Reading a nanobody interface through its mutations

The target is a bacterial polymerase beta nucleotidyltransferase domain-containing protein.

Target sequence: MKADEVISRVADLCREHGAKKVILYGSRAKGTAGERSDIDIAVSGGADFDELLEKVEELPTLYSVDLLNMDTCRNDLLMEDIKQYGREI

Starting nanobody, numbered sequentially along the chain: EVQLVESGGGVVQPGRSLRLSCAASGFTLRGYFMHWVRQAPGKGLEWIGWILSRRYIDYNPSLKSLVTISRDDSTNTLYLQMNSLRAEDTAIYYCARGNGGGDIGDFAYWGKGTLVTVSS

Predicted complex (target, then binder):
Amino acid sequence: MKADEVISRVADLCREHGAKKVILYGSRAKGTAGERSDIDIAVSGGADFDELLEKVEELPTLYSVDLLNMDTCRNDLLMEDIKQYGREI
Amino acid sequence: EVQLVESGGGVVQPGRSLRLSCAASGFTLRGYFMHWVRQAPGKGLEWIGWILSRRYIDYNPSLKSLVTISRDDSTNTLYLQMNSLRAEDTAIYYCARGNGGGDIGDFAYWGKGTLVTVSS
């Protein structure tokens, strides 16, 4: 699967598991990503996060997909980065 | 249930290196901020650092040159590599699940710890 397809499938999984917002962040949102770059996705709105993590782990992809639960995150620098550069998907 | 089990501690000579492990069960490590914390005899807790992903890692500035945090997502295991150990690195080393802040009081789950003794 290509990165765009993986991102789309992860977004669908996030919504299926209760996410009201799904945001691409990190290097891919900033436009600094290489072809091999991780896929960083943040969710909010009451997702069933542990189940979501398990389902994303099962996706047949070579990309590293890192999920963040914005409902519980207390890292101010990362949250500001997401606010400034994140792209809702 | 969430469990964290540290291992790899023991007696080491000054100047040597040691890698500690933290096996996680009941949750997937890669979705959480994972921390290393240590407590020297008779001292308070000292935060070492956290990892969220390969790109999002932070360290206590006073320890940054001596330690490396990593993880293996396929084995759901967190690691702490410590180099050039000194007597003052003698401590119980804990892994903990947090939420991205540096406040040790906010960490929800802790391991039981593994003792490292640096002794000549």

All structures and mutation effects described here come from computation, and none has been measured in an experiment.

What happens when S53K puts a lysine into the binder's CDR2 loop?

Prediction: The mutation is predicted to impair binding severely. In the parent, here the starting design, S53 only grazes target D66, and with lysine the binder has no reliable placement. Although an aspartate looks like a natural partner for lysine, there may be too little room for so long a side chain. S53 stays.

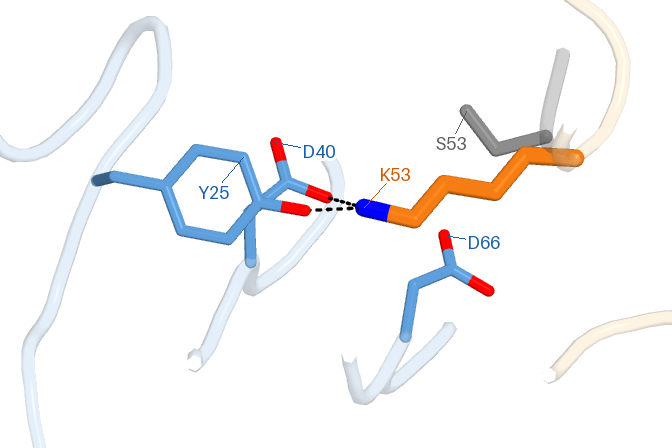
S53K near target Y25, D40 and D66, with the old side chain in gray, the new one in orange and target residues in blue. The close-ups each come from a single predicted structure, whose polar contacts are dashed; the text goes by what most predictions agree on, which may be fewer bonds.

How does the binder respond to Y56N, also in CDR2?

Prediction: This design is predicted to destabilize the complex greatly. The parent's Y56 rests against target Y25 and L78, whereas the asparagine variant has no well-defined binding mode. A short, polar amide probably cannot cover the aromatic and aliphatic surface that tyrosine reaches. The parent is unchanged.

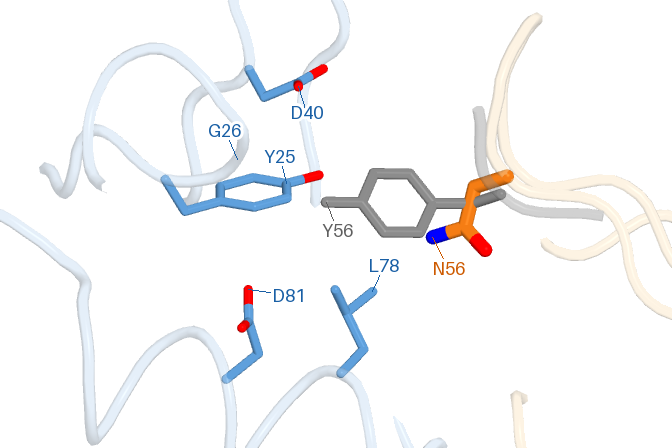
Y56N overlaid on the parent's pose, with target Y25, G26, D40, L78 and D81.

What comes of R55N/D106E, which alters CDR2 and CDR3 together?

Prediction: The pair is predicted to improve binding. Binder R55 only brushes target S27, while N55 forms a hydrogen bond with target D38, and binder S53 now settles against target D66. In CDR3, the salt bridge from D106 to target R74 gives way to a faint contact from E106. The gains in CDR2 plausibly outweigh that loss, although neither mutation is tested alone. This design becomes the parent.

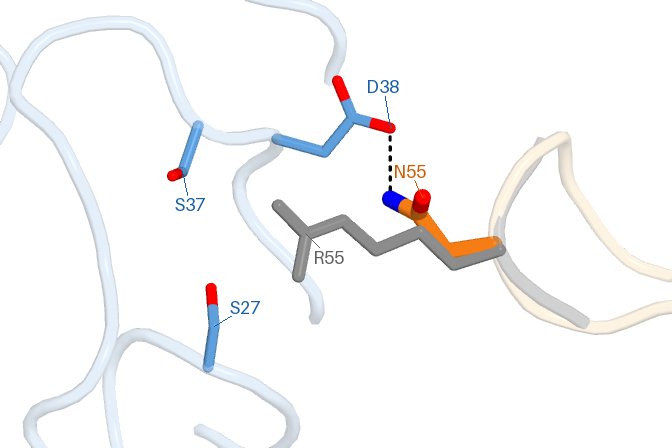
R55N beside target S27, S37 and D38.

What does N55E/N99G do to these same two loops?

Prediction: Binding is predicted to diminish sharply. In the parent, N55 hydrogen-bonds to target D38, and N99 lies against target R74, joined to it by a hydrogen bond between their backbones. The variant cannot be placed with confidence. Glutamate may repel D38, while glycine would remove side-chain packing and loosen CDR3. Either could be responsible, and both asparagines are kept.

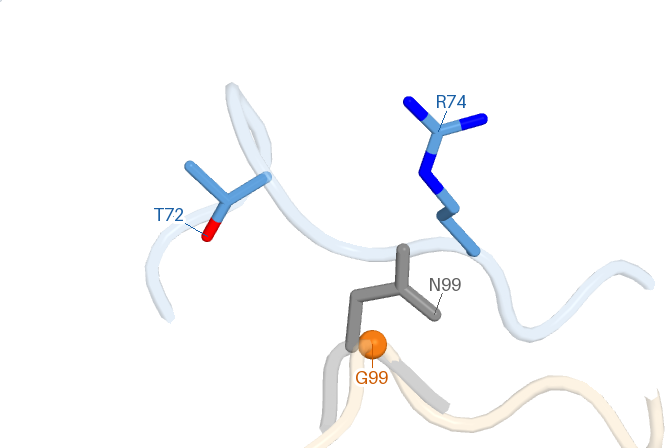
N99G with target T72 and R74.

How does W50Y/G100E fare, with a different aromatic ring in CDR2 and an added acid in CDR3?

Prediction: Together the mutations are predicted to destabilize the complex strongly. Binder W50 has only a glancing contact with target N75, to which the backbone of binder G100 makes a hydrogen bond. No dependable arrangement emerges for the variant. A side chain at position 100 might obstruct that close approach, but its effect cannot be separated from the loss of tryptophan. Neither mutation is retained.

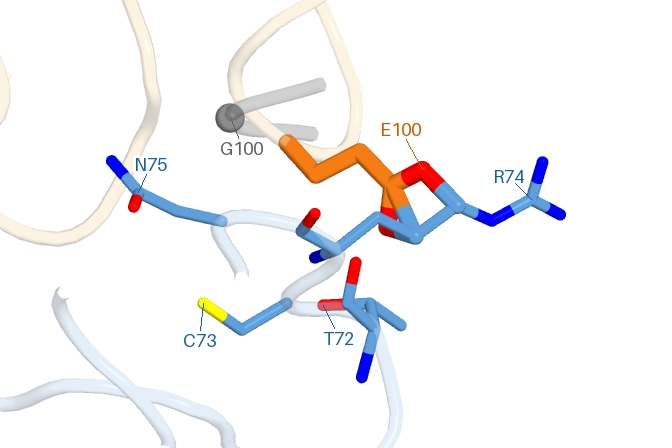
G100E alongside target T72, C73, R74 and N75.

What if the pair is W50Q/G101E, placing the acid one step further along CDR3?

Prediction: This combination is predicted to impair binding heavily. The parent's W50 skims target N75, and its G101 skims target R74 and N75. These light contacts do little to explain the result, and the variant's position is uncertain. Altered loop shape is one possibility, since tryptophan offers bulk and glycine offers backbone freedom. The parent stands.

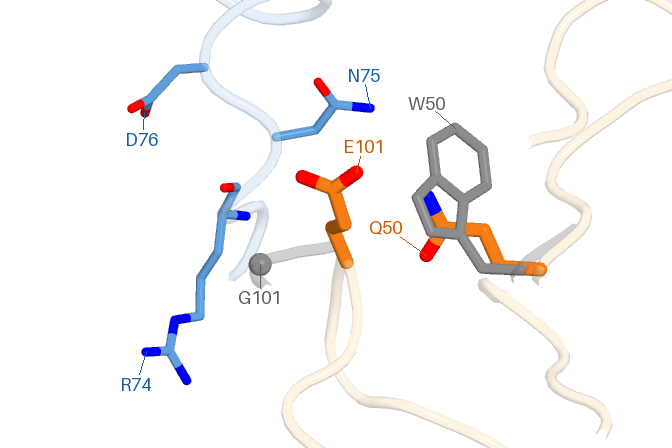
W50Q and G101E near target R74, N75 and D76.

What follows from L52V/G100P, which shortens a CDR2 side chain and adds a proline to CDR3?

Prediction: The design is predicted to diminish binding greatly. In the parent, L52 sits against target L68 and the G100 backbone bonds to target N75, but the variant yields no trustworthy complex. Valine may fall short of L68, and proline, which restricts the backbone and lacks an amide hydrogen, may disrupt the approach to N75. Their separate contributions are unknown, and both are dropped.

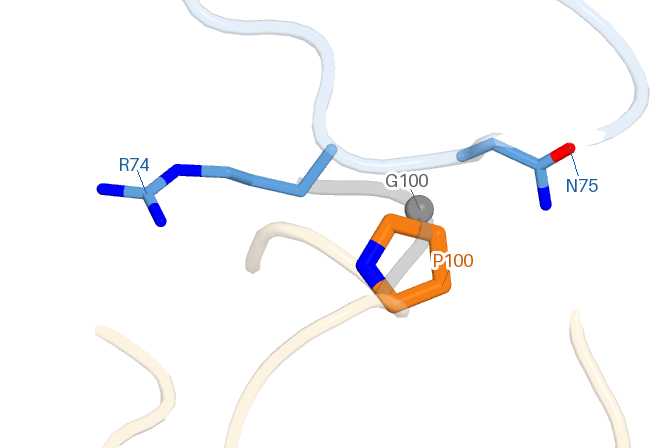
G100P superimposed on the parent's pose, with target R74 and N75.

What is the effect of Y32F/G100D, spanning CDR1 and CDR3?

Prediction: The complex is predicted to be greatly destabilized. Binder Y32 lies against target F49 and L53 and hydrogen-bonds to target D50, while binder G100 engages target N75. The variant's contacts cannot be assigned reliably. Phenylalanine keeps the ring but lacks the hydroxyl, and aspartate may crowd the CDR3 backbone. Each replacement of G100 so far fares badly, yet each has a companion mutation, so the case for glycine is only suggestive. The parent is kept.

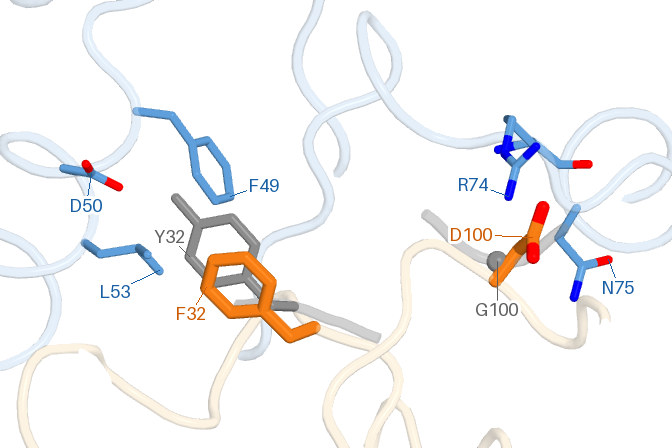
Y32F and G100D with target F49, D50, L53, R74 and N75.

How does Y32L behave as a single mutation in CDR1?

Prediction: Leucine is predicted to impair binding by a wide margin. The parent's tyrosine serves both the hydrophobic patch at target F49 and L53 and the polar target D50. Without it, the binder finds no convincing position. Leucine has neither a flat ring nor a hydroxyl, which suggests that hydrophobicity alone is insufficient here. Y32 remains.

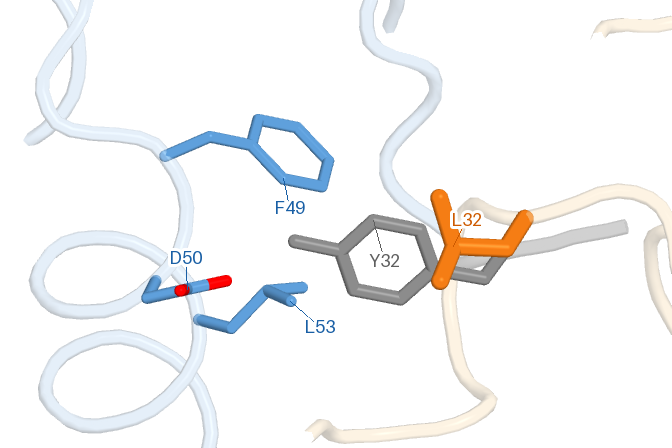
Y32L facing target F49, D50 and L53.

What changes when S53N swaps a CDR2 hydroxyl for an amide?

Prediction: Binding is predicted to stay essentially the same. Binder S53 rests against target D66, and N53 does likewise. Set beside the lysine result, this suggests that the site accepts compact, neutral polar side chains more readily than a long, charged one. With no clear gain, the parent keeps serine.

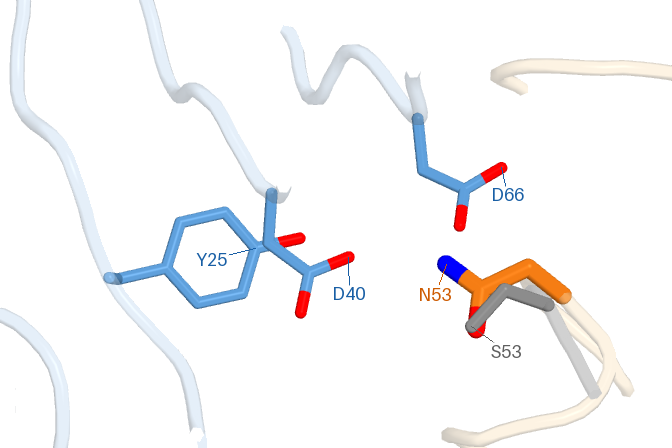
S53N next to target Y25, D40 and D66.

What does Y56K do, exchanging a CDR2 ring for a flexible, positively charged side chain?

Prediction: The mutation is predicted to boost binding. K56 preserves the tyrosine's packing against target Y25 and L78 and adds a salt bridge to target D40. Lysine's hydrocarbon stem apparently supplies the reach that asparagine lacks, while its amino group meets the acid. The gain comes despite the loss of a salt bridge between binder framework residue R71 and target D66. The parent now carries R55N/Y56K/D106E.

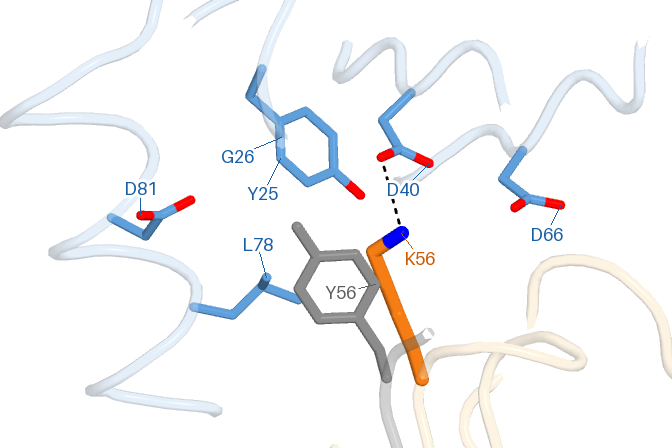
Y56K among target Y25, G26, D40, D66, L78 and D81.

How does the complex respond when R54K trades one basic CDR2 residue for another?

Prediction: This exchange is predicted to destabilize the complex severely. Binder R54 forms a salt bridge with target D38, and the lysine variant has no credible docked arrangement. Since the charge is preserved, the likely difference is geometry: arginine reaches further, and its flat guanidinium group can donate hydrogen bonds to both oxygens of a carboxylate. R54 is retained.

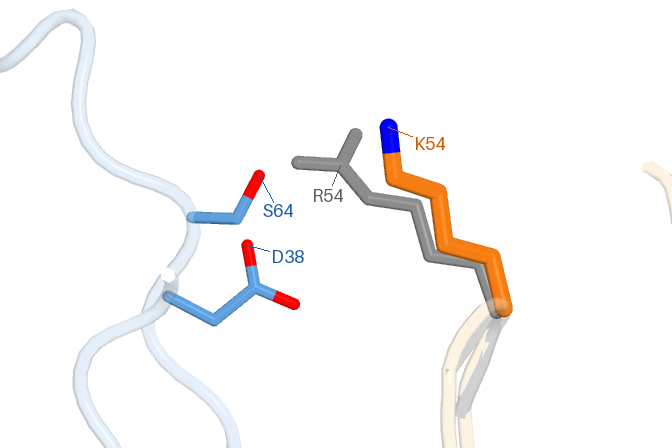
R54K laid over the parent's pose, with target D38 and S64.

What results from K56D/E106I, which reverses a charge in CDR2 and removes one in CDR3?

Prediction: The pair is predicted to diminish binding drastically. The parent's K56 contacts target Y25 and L78 and pairs with target D40, whereas its E106 hardly meets target R74. How the variant would sit is unresolved. Aspartate is probably too short for the packing and may repel D40, though a contribution from isoleucine cannot be excluded. Neither is carried forward.

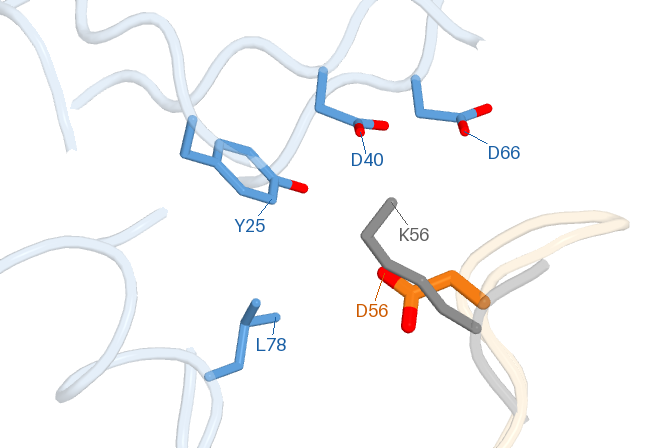
K56D with target Y25, D40, D66 and L78.

What happens with W50N, changing this CDR2 position by itself?

Prediction: Binding is predicted to be strongly impaired. Binder W50 makes only marginal contact with target N75, yet with asparagine the binder loses any well-supported placement. That contact does not account for so large an effect. The large indole ring may support the binder's own loops, an inference that also fits the designs containing W50Y and W50Q. Tryptophan stays.

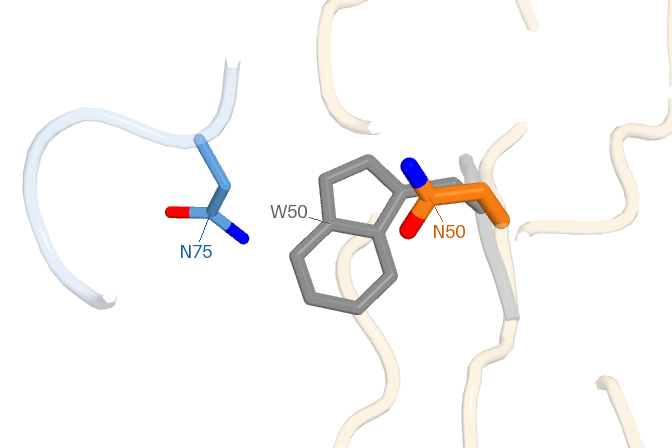
W50N near target N75.

How does G101F fare, adding an aromatic ring to CDR3?

Prediction: Phenylalanine is predicted to destabilize the complex greatly. Binder G101 lightly touches target R74 and N75, and no reliable contacts can be read for F101. As with the design containing G101E, the loop may lack room for a large side chain, or may need a backbone shape that favors glycine. The parent is unchanged.

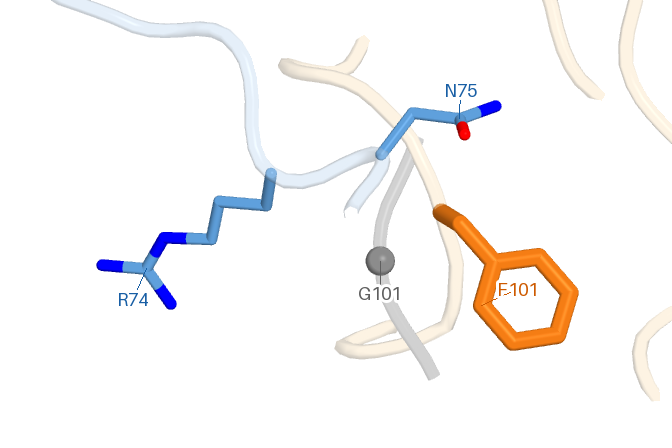
G101F beside target R74 and N75.

What is the effect of G31S, which introduces a small side chain into CDR1?

Prediction: The mutation is predicted to diminish binding steeply. Binder G31 just meets target F49, L53 and L67, while the serine variant has no settled position on the target. A hydroxyl may fit poorly against this hydrophobic patch, or the added side chain may shift the neighboring binder residues R30 and Y32. G31 is kept.

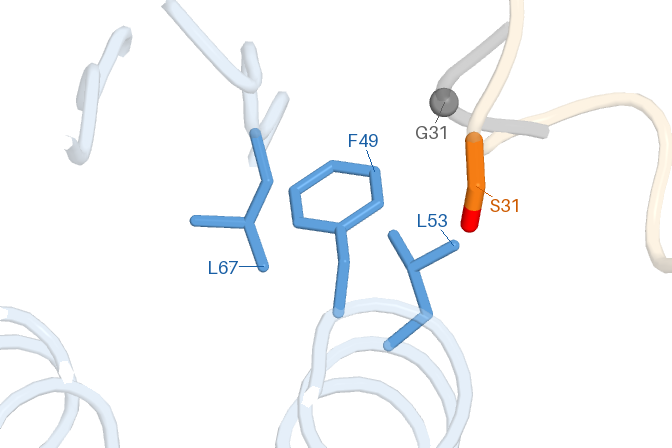
G31S overlaid on the parent's pose, with target F49, L53 and L67.

What does G102P do, replacing a CDR3 glycine with proline?

Prediction: Proline is predicted to stabilize the complex. Binder G102 has no consistent contact with the target, and P102 only grazes target R74, so direct contact hardly explains the gain. Proline may instead stiffen the loop in a shape that presents binder N99 and G100 to the target. The mutation is carried forward.

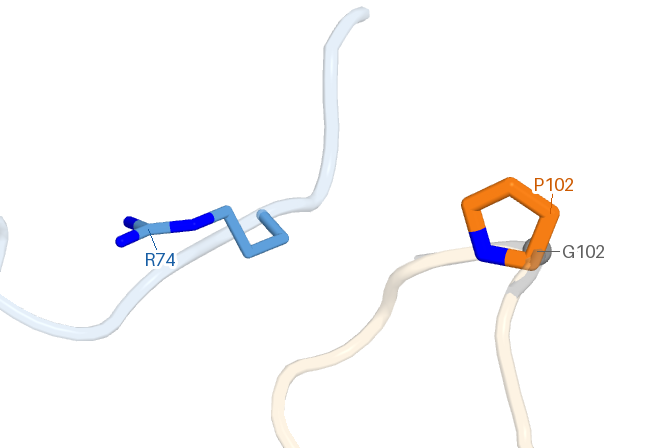
G102P with target R74.

The best design overall carries R55N/Y56K/G102P/D106E. These mutations are predicted to improve binding greatly over the start, and the interface is modelled with confidence.

Final sequence: EVQLVESGGGVVQPGRSLRLSCAASGFTLRGYFMHWVRQAPGKGLEWIGWILSRNKIDYNPSLKSLVTISRDDSTNTLYLQMNSLRAEDTAIYYCARGNGGPDIGEFAYWGKGTLVTVSS

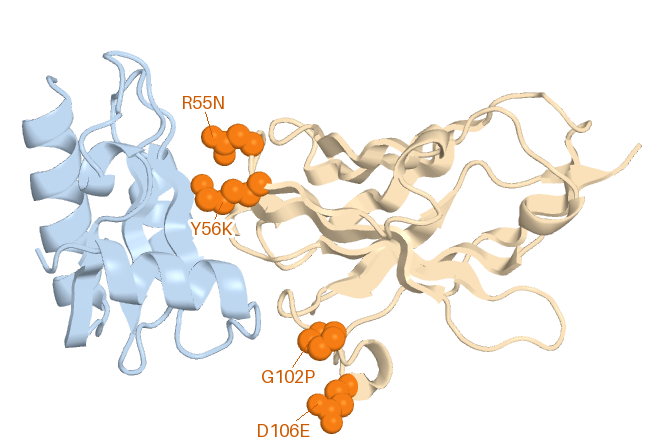
The whole final complex, with the target in pale blue, the binder in pale orange and side chains that differ from the start as orange spheres.

For this target, the predictions favor a binder that engages through all three loops. In CDR1, R30 forms a salt bridge with target E57 and a hydrogen bond to the backbone of target V65, while F33 lies against target L68, C73 and N75. Neither position is varied here. Between them, the favored residues are glycine at 31 and tyrosine at 32, which combines packing against target F49 and L53 with a hydrogen bond to target D50.

In CDR2, the predictions favor precisely placed positive charges: arginine at 54 for target D38, and lysine at 56 to lie along target Y25 and reach target D40. Position 53 suits a compact, neutral residue, and position 50 favors tryptophan despite its slight contact. Support for L52 and N55 comes only from paired mutations. In CDR3, the backbones of N99 and G100 hold target R74 and N75, with glycine favored at 101 and proline at 102. The separate value of binder E106 is unknown.

The predictions argue against lysine at binder positions 53 and 54, short polar residues at 50 and 56, leucine at 32, and added side chains at 31, 101 and probably 100. Charge and contact alone are incomplete guides, since a conservative swap, or a mutation at a residue that scarcely meets the target, can carry a large predicted cost in binding.